Mutating a nanobody against an ArsR-type protein

The target is an HTH arsR-type domain-containing protein from Bacillales, possibly a single domain of it.

Target sequence: MLSMMKLLQKNECCVCEFVEIFNIGQSAISQHLRKLKDVGLVRETRKGQWVFYSLNHTSDMYGLVQQILAFIPNQDQRIIALEKQGLRIICE

Starting nanobody, numbered sequentially along the chain: QVQLQESGGGLVQAGGSLRLSCAASGSTSSIDYMGWYRQAPGKEREFVAAIWSNGHINYADSVKGRFTISRDNAKNTVYLQMNSLKPEDTAVYYCAVRLFSEPGYRYWGQGTQVTVSS

In silico complex, binder last:
Amino acid sequence: MLSMMKLLQKNECCVCEFVEIFNIGQSAISQHLRKLKDVGLVRETRKGQWVFYSLNHTSDMYGLVQQILAFIPNQDQRIIALEKQGLRIICE
Amino acid sequence: QVQLQESGGGLVQAGGSLRLSCAASGSTSSIDYMGWYRQAPGKEREFVAAIWSNGHINYADSVKGRFTISRDNAKNTVYLQMNSLKPEDTAVYYCAVRLFSEPGYRYWGQGTQVTVSS
């Protein structure tokens, strides 16, 4: 869950990207995202055929979340690996 | 649980066209995406194109505008129409699929050789 939120610090991601990055089934990823959404830590944005998740910067807890994520290792290489495999979802 | 059969490779002159096919058989009801990758001698395997079950398509920049991916869901088959071929497109082309039911694992075909002569 924290690694997912760390990715969302600099990126928008869909469920399928998290499945590929973490090797966890789609329903488990969706459950984690639903819990984060229900407490207001993430938000959804529909872009074409996909739903993207991002951190909710209007949450009262946003500052605390950013402080916690400072202790989590940078995850950008996971996004780069997706791009190299053609699995990054880019909607225009 | 999924078997992949590529076909359609061969030798073609620069500027020519080829159409690759990849048929999936076995437990195909949960296919997430189908895609094409290629590997030239002495280089790492690189992404070419992929198509998801919802119709979303990605292309590598080097093939965009020249290659077209499509799928026939009734036959569980993905196609790659390759036009305006260049010697740089010479490679073994691999089909890949991933199932919703098996996250983190991709099935790969044996590959088909595409050779573009000048």
């Amino acid at each position: 869950m924290l690694s997912m939120m760390k990715l969302l610090q600099k990126n928008e991601c869909c469920v399928c990207e998290f499945v590929e990055i973490f090797n966890i089934g789609q329903s488990a990823i969706s459950q984690h995202l639903r819990k984060l959404k229900d407490v207001g830590l993430v938000r959804e944005t529909r872009k074409g055929q996909w739903v993207f998740y991002s951190l909710n910067h209007t949450s009262d807890m946003y500052g605390l979340v950013q402080q916690i994520l400072a202790f989590i290792p940078n995850q950008d290489q996971r996004i780069i690996a997706l791009e190299k495999q053609g699995l990054r979802i880019i909607c225009e | 649980q999924v078997q992949l059969q590529e076909s359609g490779g061969g030798l073609v002159q620069a500027g020519g066209s080829l159409r690759l096919s990849c048929a999936a058989s076995g437990s195909t009801s949960s296919i997430d995406y189908m895609g094409w990758y290629r590997q030239a001698p002495g280089k790492e395997r690189e992404f070419v194109a992929a198509i998801w079950s919802n119709g979303h398509i990605n292309y590598a920049d080097s093939v965009k505008g020249r290659f077209t991916i499509s799928r026939d869901n009734a036959k569980n088959t993905v196609y790659l129409q390759m036009n305006s071929l260049k010697p740089e497109d010479t490679a073994v082309y691999y089909c890949a699929v991933r199932l919703f039911s098996e996250p983190g694992y991709r099935y790969w075909g044996q590959g088909t050789q595409v050779t573009v002569s000048s």

All structures and binding effects described here are computed, not measured.

The first mutant has glutamine in place of Arg98 and glutamate in place of Gly104, both in the nanobody's CDR3 loop. The predicted binding call is a large loss. Arg98 forms a salt bridge with target Glu20, and Gly104 grazes target Asn23, but the mutant has no reliable pose. Removing a positive charge and adding a negative one near Glu20 may be unfavorable, though the two effects cannot be separated.

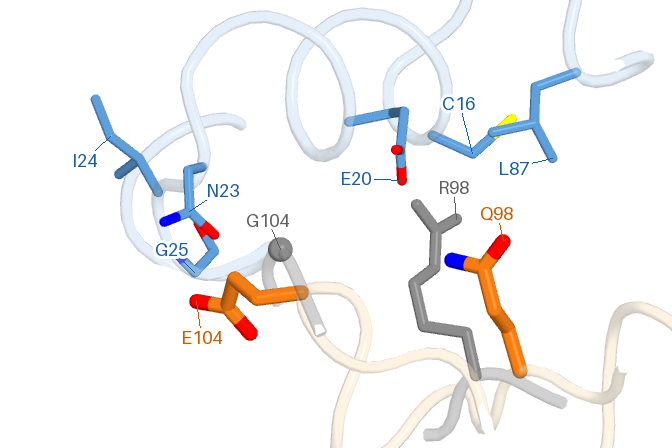
Glutamine in place of Arg98 and glutamate in place of Gly104, with old side chains gray, new ones orange and target residues, including Glu20 and Asn23, blue. Here and below, any dashes link polar atoms that lie close in one sampled model; the discussion ignores those that don't recur across predictions.

Judged against the starting design, phenylalanine in place of both Trp52 and Gly104 confers greatly diminished predicted binding. Trp52, in CDR2, nestles against target Trp50, Leu87 and Ile89. A smaller ring might cover this hydrophobic patch less well, or a bulky residue 104 might not fit, but the modelled complex is too uncertain to tell.

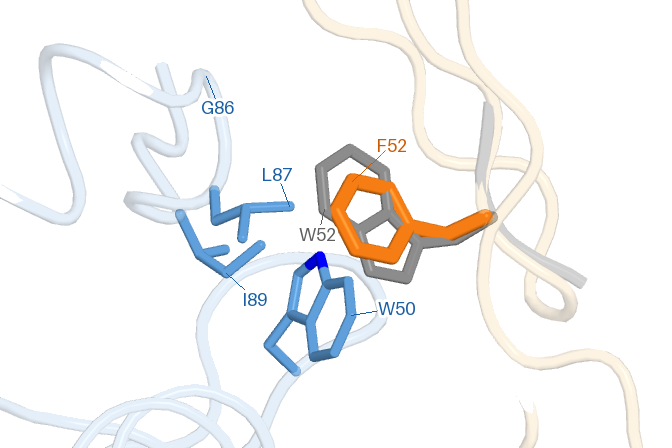
Phenylalanine in place of Trp52, overlaid on the earlier pose beside target Trp50, Leu87 and Ile89.

A mutant with threonine in place of Asn54 and asparagine in place of His56 is built from the starting design. It is predicted to be much the weaker binder. Both original CDR2 residues touch target Gln49 and Trp50, and His56 hydrogen-bonds to each. No dependable pose emerges, perhaps because this cluster is disturbed.

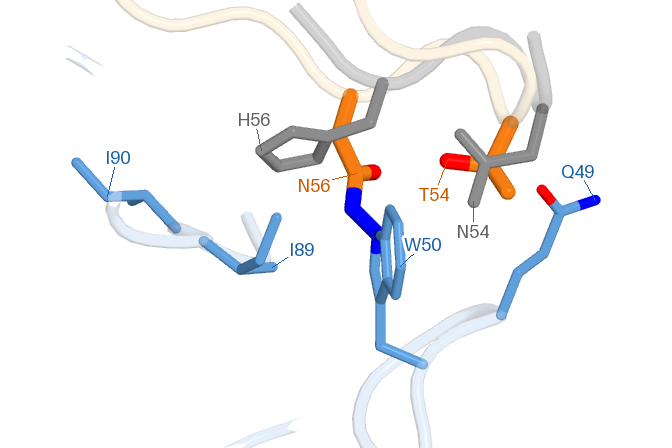
Threonine in place of Asn54 and asparagine in place of His56, near target Gln49, Trp50 and Ile89.

The computed call for aspartate in place of Glu102, in CDR3, is a loss. Neither side chain makes lasting contact with the target, so the contacts do not explain the result.

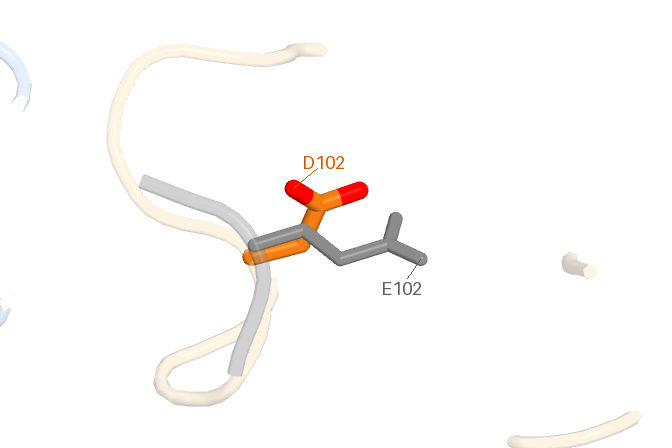
Aspartate in place of Glu102, with no target residue near enough to draw.

Compared with the starting design, arginine in place of Asn58 confers essentially no change in predicted binding. This CDR2 position trades hydrogen bonds to the backbone of target Gly86 and Arg88 for packing against target Ile90. New contacts elsewhere, including a hydrogen bond from nanobody Tyr33 to target Gly86, may compensate. The mutation is not kept.

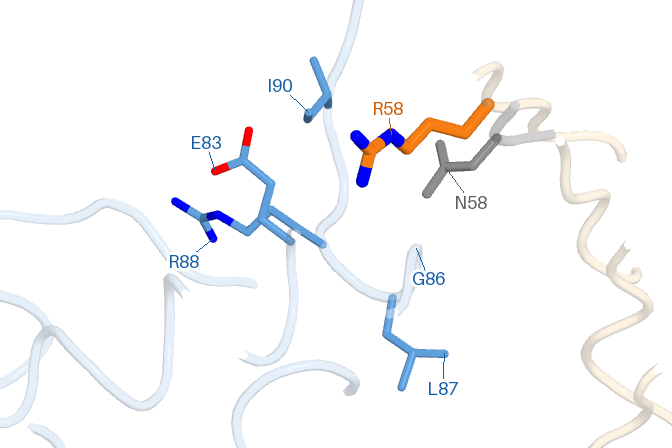
Arginine in place of Asn58, near target Gly86, Arg88 and Ile90.

With tryptophan in place of Tyr33 and arginine in place of His56, the starting design is expected to become a far weaker binder. Tyr33, in CDR1, rests on target Leu87, and His56 on target Trp50 and Ile89. The mutant cannot be placed confidently, and either larger side chain could be responsible.

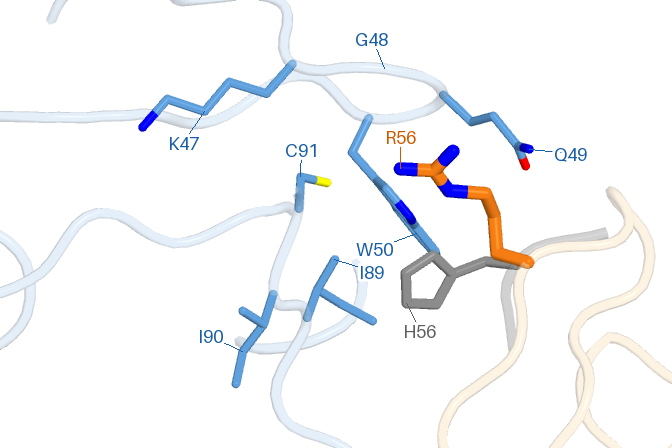
Arginine in place of His56, from the double mutant, overlaid on the earlier pose near target Trp50 and Ile89.

For arginine in place of His56 alone, the predicted call is a large loss. Again no reliable pose appears, so this mutation is damaging enough by itself. A long, charged chain is probably a poor substitute for a ring lying against target Trp50 and Ile89.

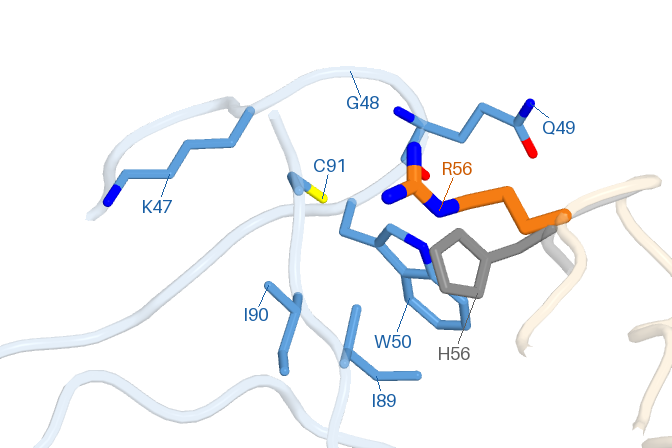
Arginine in place of His56, overlaid on the earlier pose near target Gln49, Trp50 and Ile89.

Relative to the starting design, threonine in place of Gly104 confers diminished predicted binding. Glycine only brushes target Asn23, and the mutant's placement is uncertain. A branched side chain may favor a loop shape that fits less well.

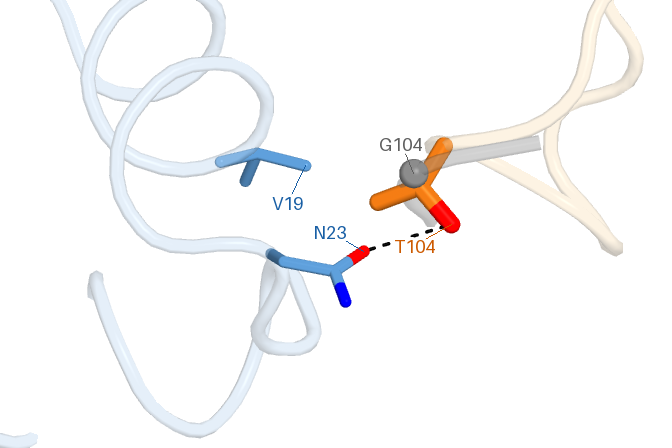
Threonine in place of Gly104, near target Val19 and Asn23.

A mutant with proline in place of Gly104 is built from the starting design. It is predicted to be the stronger binder and becomes the best design so far. Where glycine hardly reaches the target, proline presses against its Val19 and Asn23. Nanobody Glu102 now engages target Gly25 and Ser27, and nanobody Asn54 gains a backbone hydrogen bond to target Gln49, although nanobody Pro103 leaves target Ile24. Proline's ring plausibly adds nonpolar contact while holding CDR3 in a useful shape.

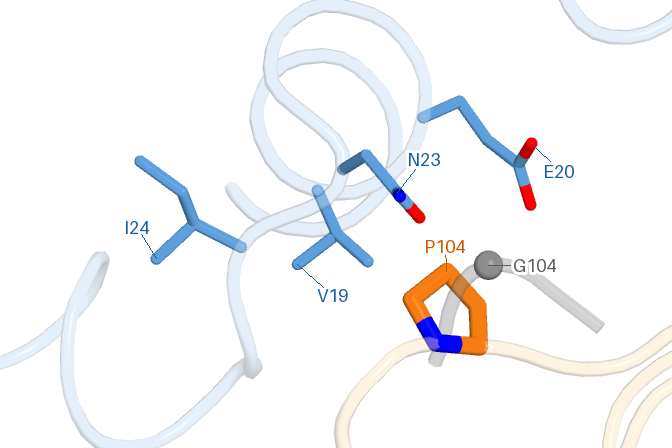
Proline in place of Gly104, with the old binder overlaid on the new pose near target Val19 and Asn23.

Judged against this proline design, phenylalanine in place of Trp52 with glycine in place of Pro104 confers sharply diminished predicted binding. The proline that meets target Val19 and Asn23 is gone, and no trustworthy pose remains. This mutant is simply the starting design with Phe52, which suggests that tryptophan matters in that background.

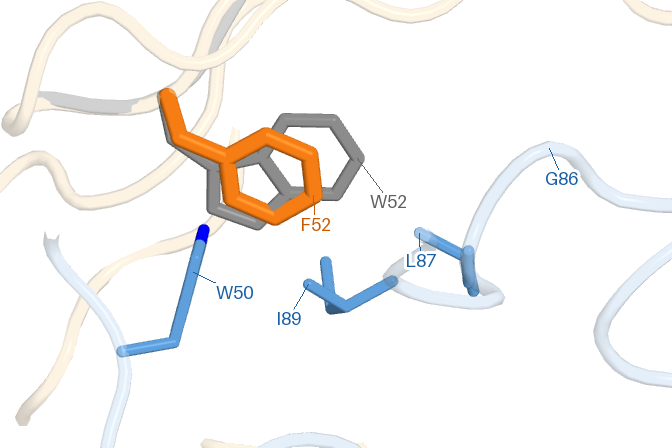
Phenylalanine in place of Trp52, overlaid on the earlier pose beside target Trp50, Leu87 and Ile89.

The computed call for aspartate in place of Glu102, now in the proline design, is about no change. The shorter side chain gives up hydrogen bonds to target Ser27 for one to the backbone of target Gly25, while nanobody Arg106 gains a salt bridge with target Glu20. The exchange appears even, and Glu102 stays.

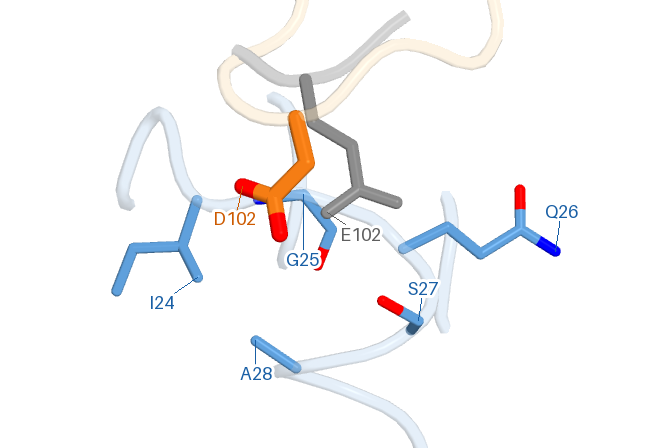
Aspartate in place of Glu102, near target Gly25 and Ser27.

Against the same design, asparagine in place of Tyr33 with aspartate in place of Glu102 confers much poorer predicted binding. Aspartate behaves as it does alone, where it costs little, so suspicion falls on position 33. The small, polar asparagine scarcely reaches target Leu87, and probably leaves bare a hydrophobic surface that tyrosine covers.

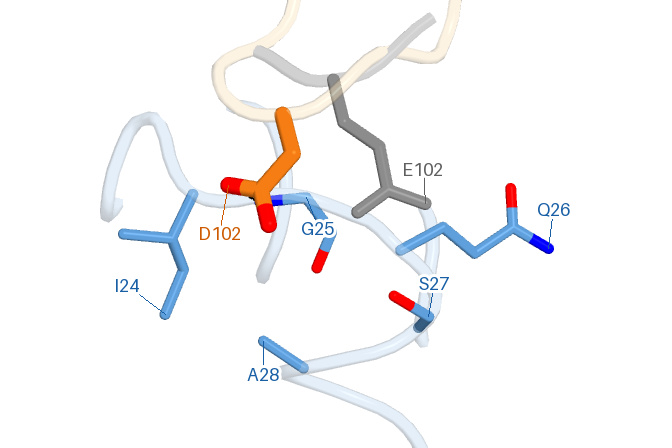
Aspartate in place of Glu102 in the double mutant, near target Gly25 and Ser27.

A mutant with lysine in place of both Tyr105 and Arg106, in CDR3, is built from the proline design. It is modelled as the stronger binder, and both mutations are carried forward. Arg106 hydrogen-bonds to target Gln85, whereas Lys106 forms a salt bridge with target Glu20. Nanobody Arg98 also gains a hydrogen bond to the backbone of target Cys16. Better charge pairing is a likely reason. Position 105 makes no stable contact either way, but an indirect contribution cannot be excluded.

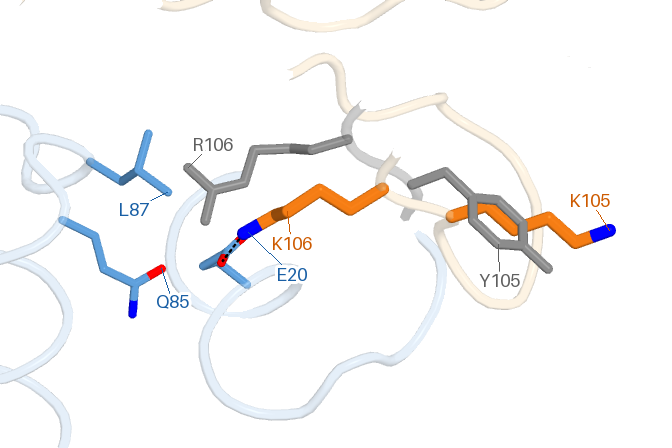
Lysine in place of Tyr105 and Arg106, with target Glu20, Gln85 and Leu87.

The predicted call for asparagine in place of Gly55 and serine in place of Asn58, made in this lysine design, is a loss. Position 55 only skims target Gln49 before and after. Serine, however, lacks Asn58's hydrogen bonds to the backbone of target Gly86 and Arg88, making its shorter reach the likelier cause.

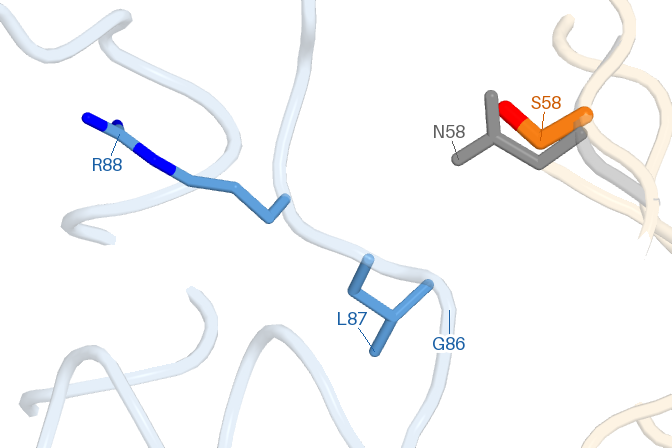
Serine in place of Asn58, near target Gly86, Leu87 and Arg88.

Compared with the lysine design, phenylalanine in place of Trp52 with tyrosine in place of His56 confers diminished predicted binding. Both new rings keep their predecessors' packing partners. Tyrosine hydrogen-bonds to the backbone of target Ile90 instead of to target Trp50, and nanobody Asn58 loses its bond to target Arg88. Aromatic packing alone seems insufficient, though neither mutation can be singled out.

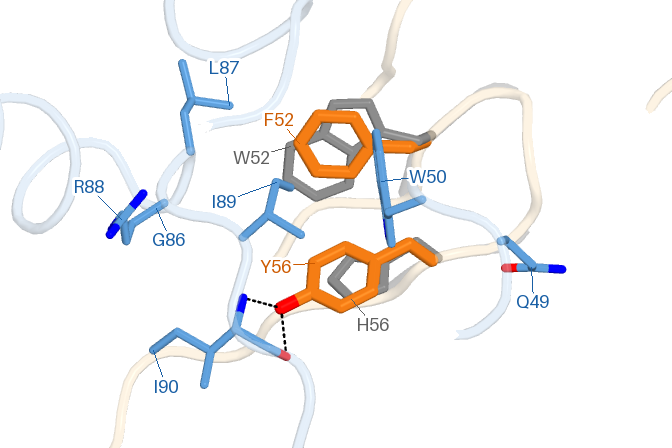
Phenylalanine in place of Trp52 and tyrosine in place of His56, near target Trp50, Ile89 and Ile90.

A mutant with valine in place of Tyr33 and threonine in place of Ile57 is built from the lysine design. It is predicted to bind more strongly and becomes the best design so far. Valine keeps the contact with target Leu87, so an aromatic ring seems unnecessary there. Position 57, in CDR2, has no persistent target contact in either form. These contacts do not explain the gain or show which mutation supplies it.

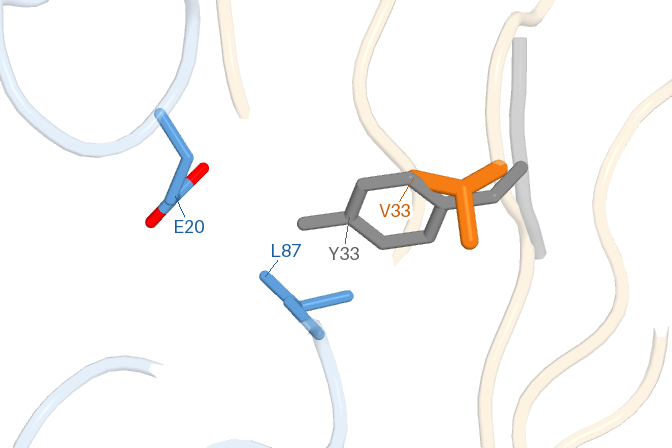
Valine in place of Tyr33, near target Glu20 and Leu87.

The computed call for isoleucine in place of Val33 and proline in place of Arg98, against that new best, is a large loss. No convincing pose is found. Isoleucine might crowd target Leu87, but proline is the more drastic change: it cannot reproduce arginine's salt bridge with target Glu20 or hydrogen bond to target Cys16, and it may distort CDR3.

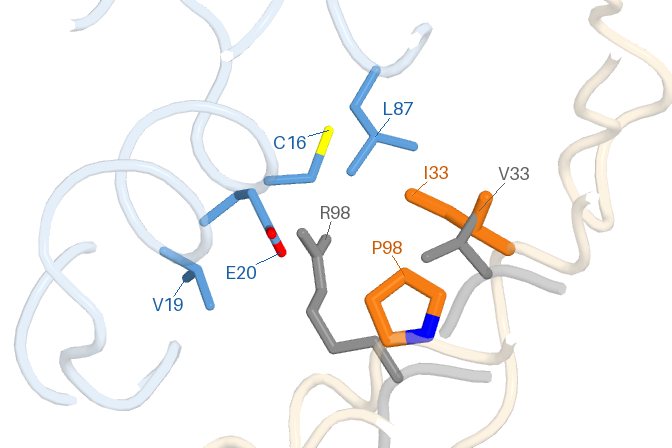
Isoleucine in place of Val33 and proline in place of Arg98, near target Cys16, Glu20 and Leu87.

The best design overall carries Val33, Thr57, Pro104, Lys105 and Lys106. It is predicted to bind far better than the starting nanobody, with a confidently modelled interface.

Final sequence: QVQLQESGGGLVQAGGSLRLSCAASGSTSSIDVMGWYRQAPGKEREFVAAIWSNGHTNYADSVKGRFTISRDNAKNTVYLQMNSLKPEDTAVYYCAVRLFSEPPKKYWGQGTQVTVSS

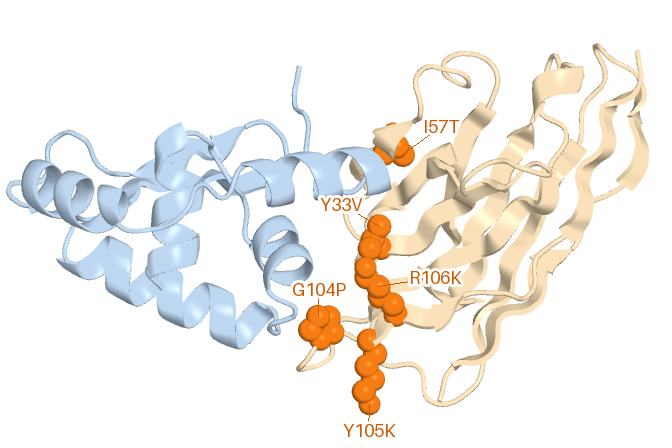
The final complex, with the target pale blue, the nanobody pale orange and side chains that differ from the start as orange spheres.

The predictions favor a binder that covers the target's hydrophobic Trp50, Leu87 and Ile89. On the nanobody, that means Trp52 and His56, flanked by Asn54, and a side chain capable of nonpolar packing, such as valine, at 33. Nanobody Asn58 supplies hydrogen bonds to the nearby target backbone, while the unvaried framework residues Tyr37 and Phe47 lie against target Gln85.

In CDR3, they favor positive charges at 98 and 106 facing target Glu20, proline at 104 against target Val19, Asn23 and Ile24, and, with that proline present, either acidic residue at 102 beside target Gly25. They argue against arginine at 56, asparagine at 33 and threonine at 104. Every mutant that replaces the nanobody's Trp52 or Arg98 also fares worse in prediction, although each carries a second mutation.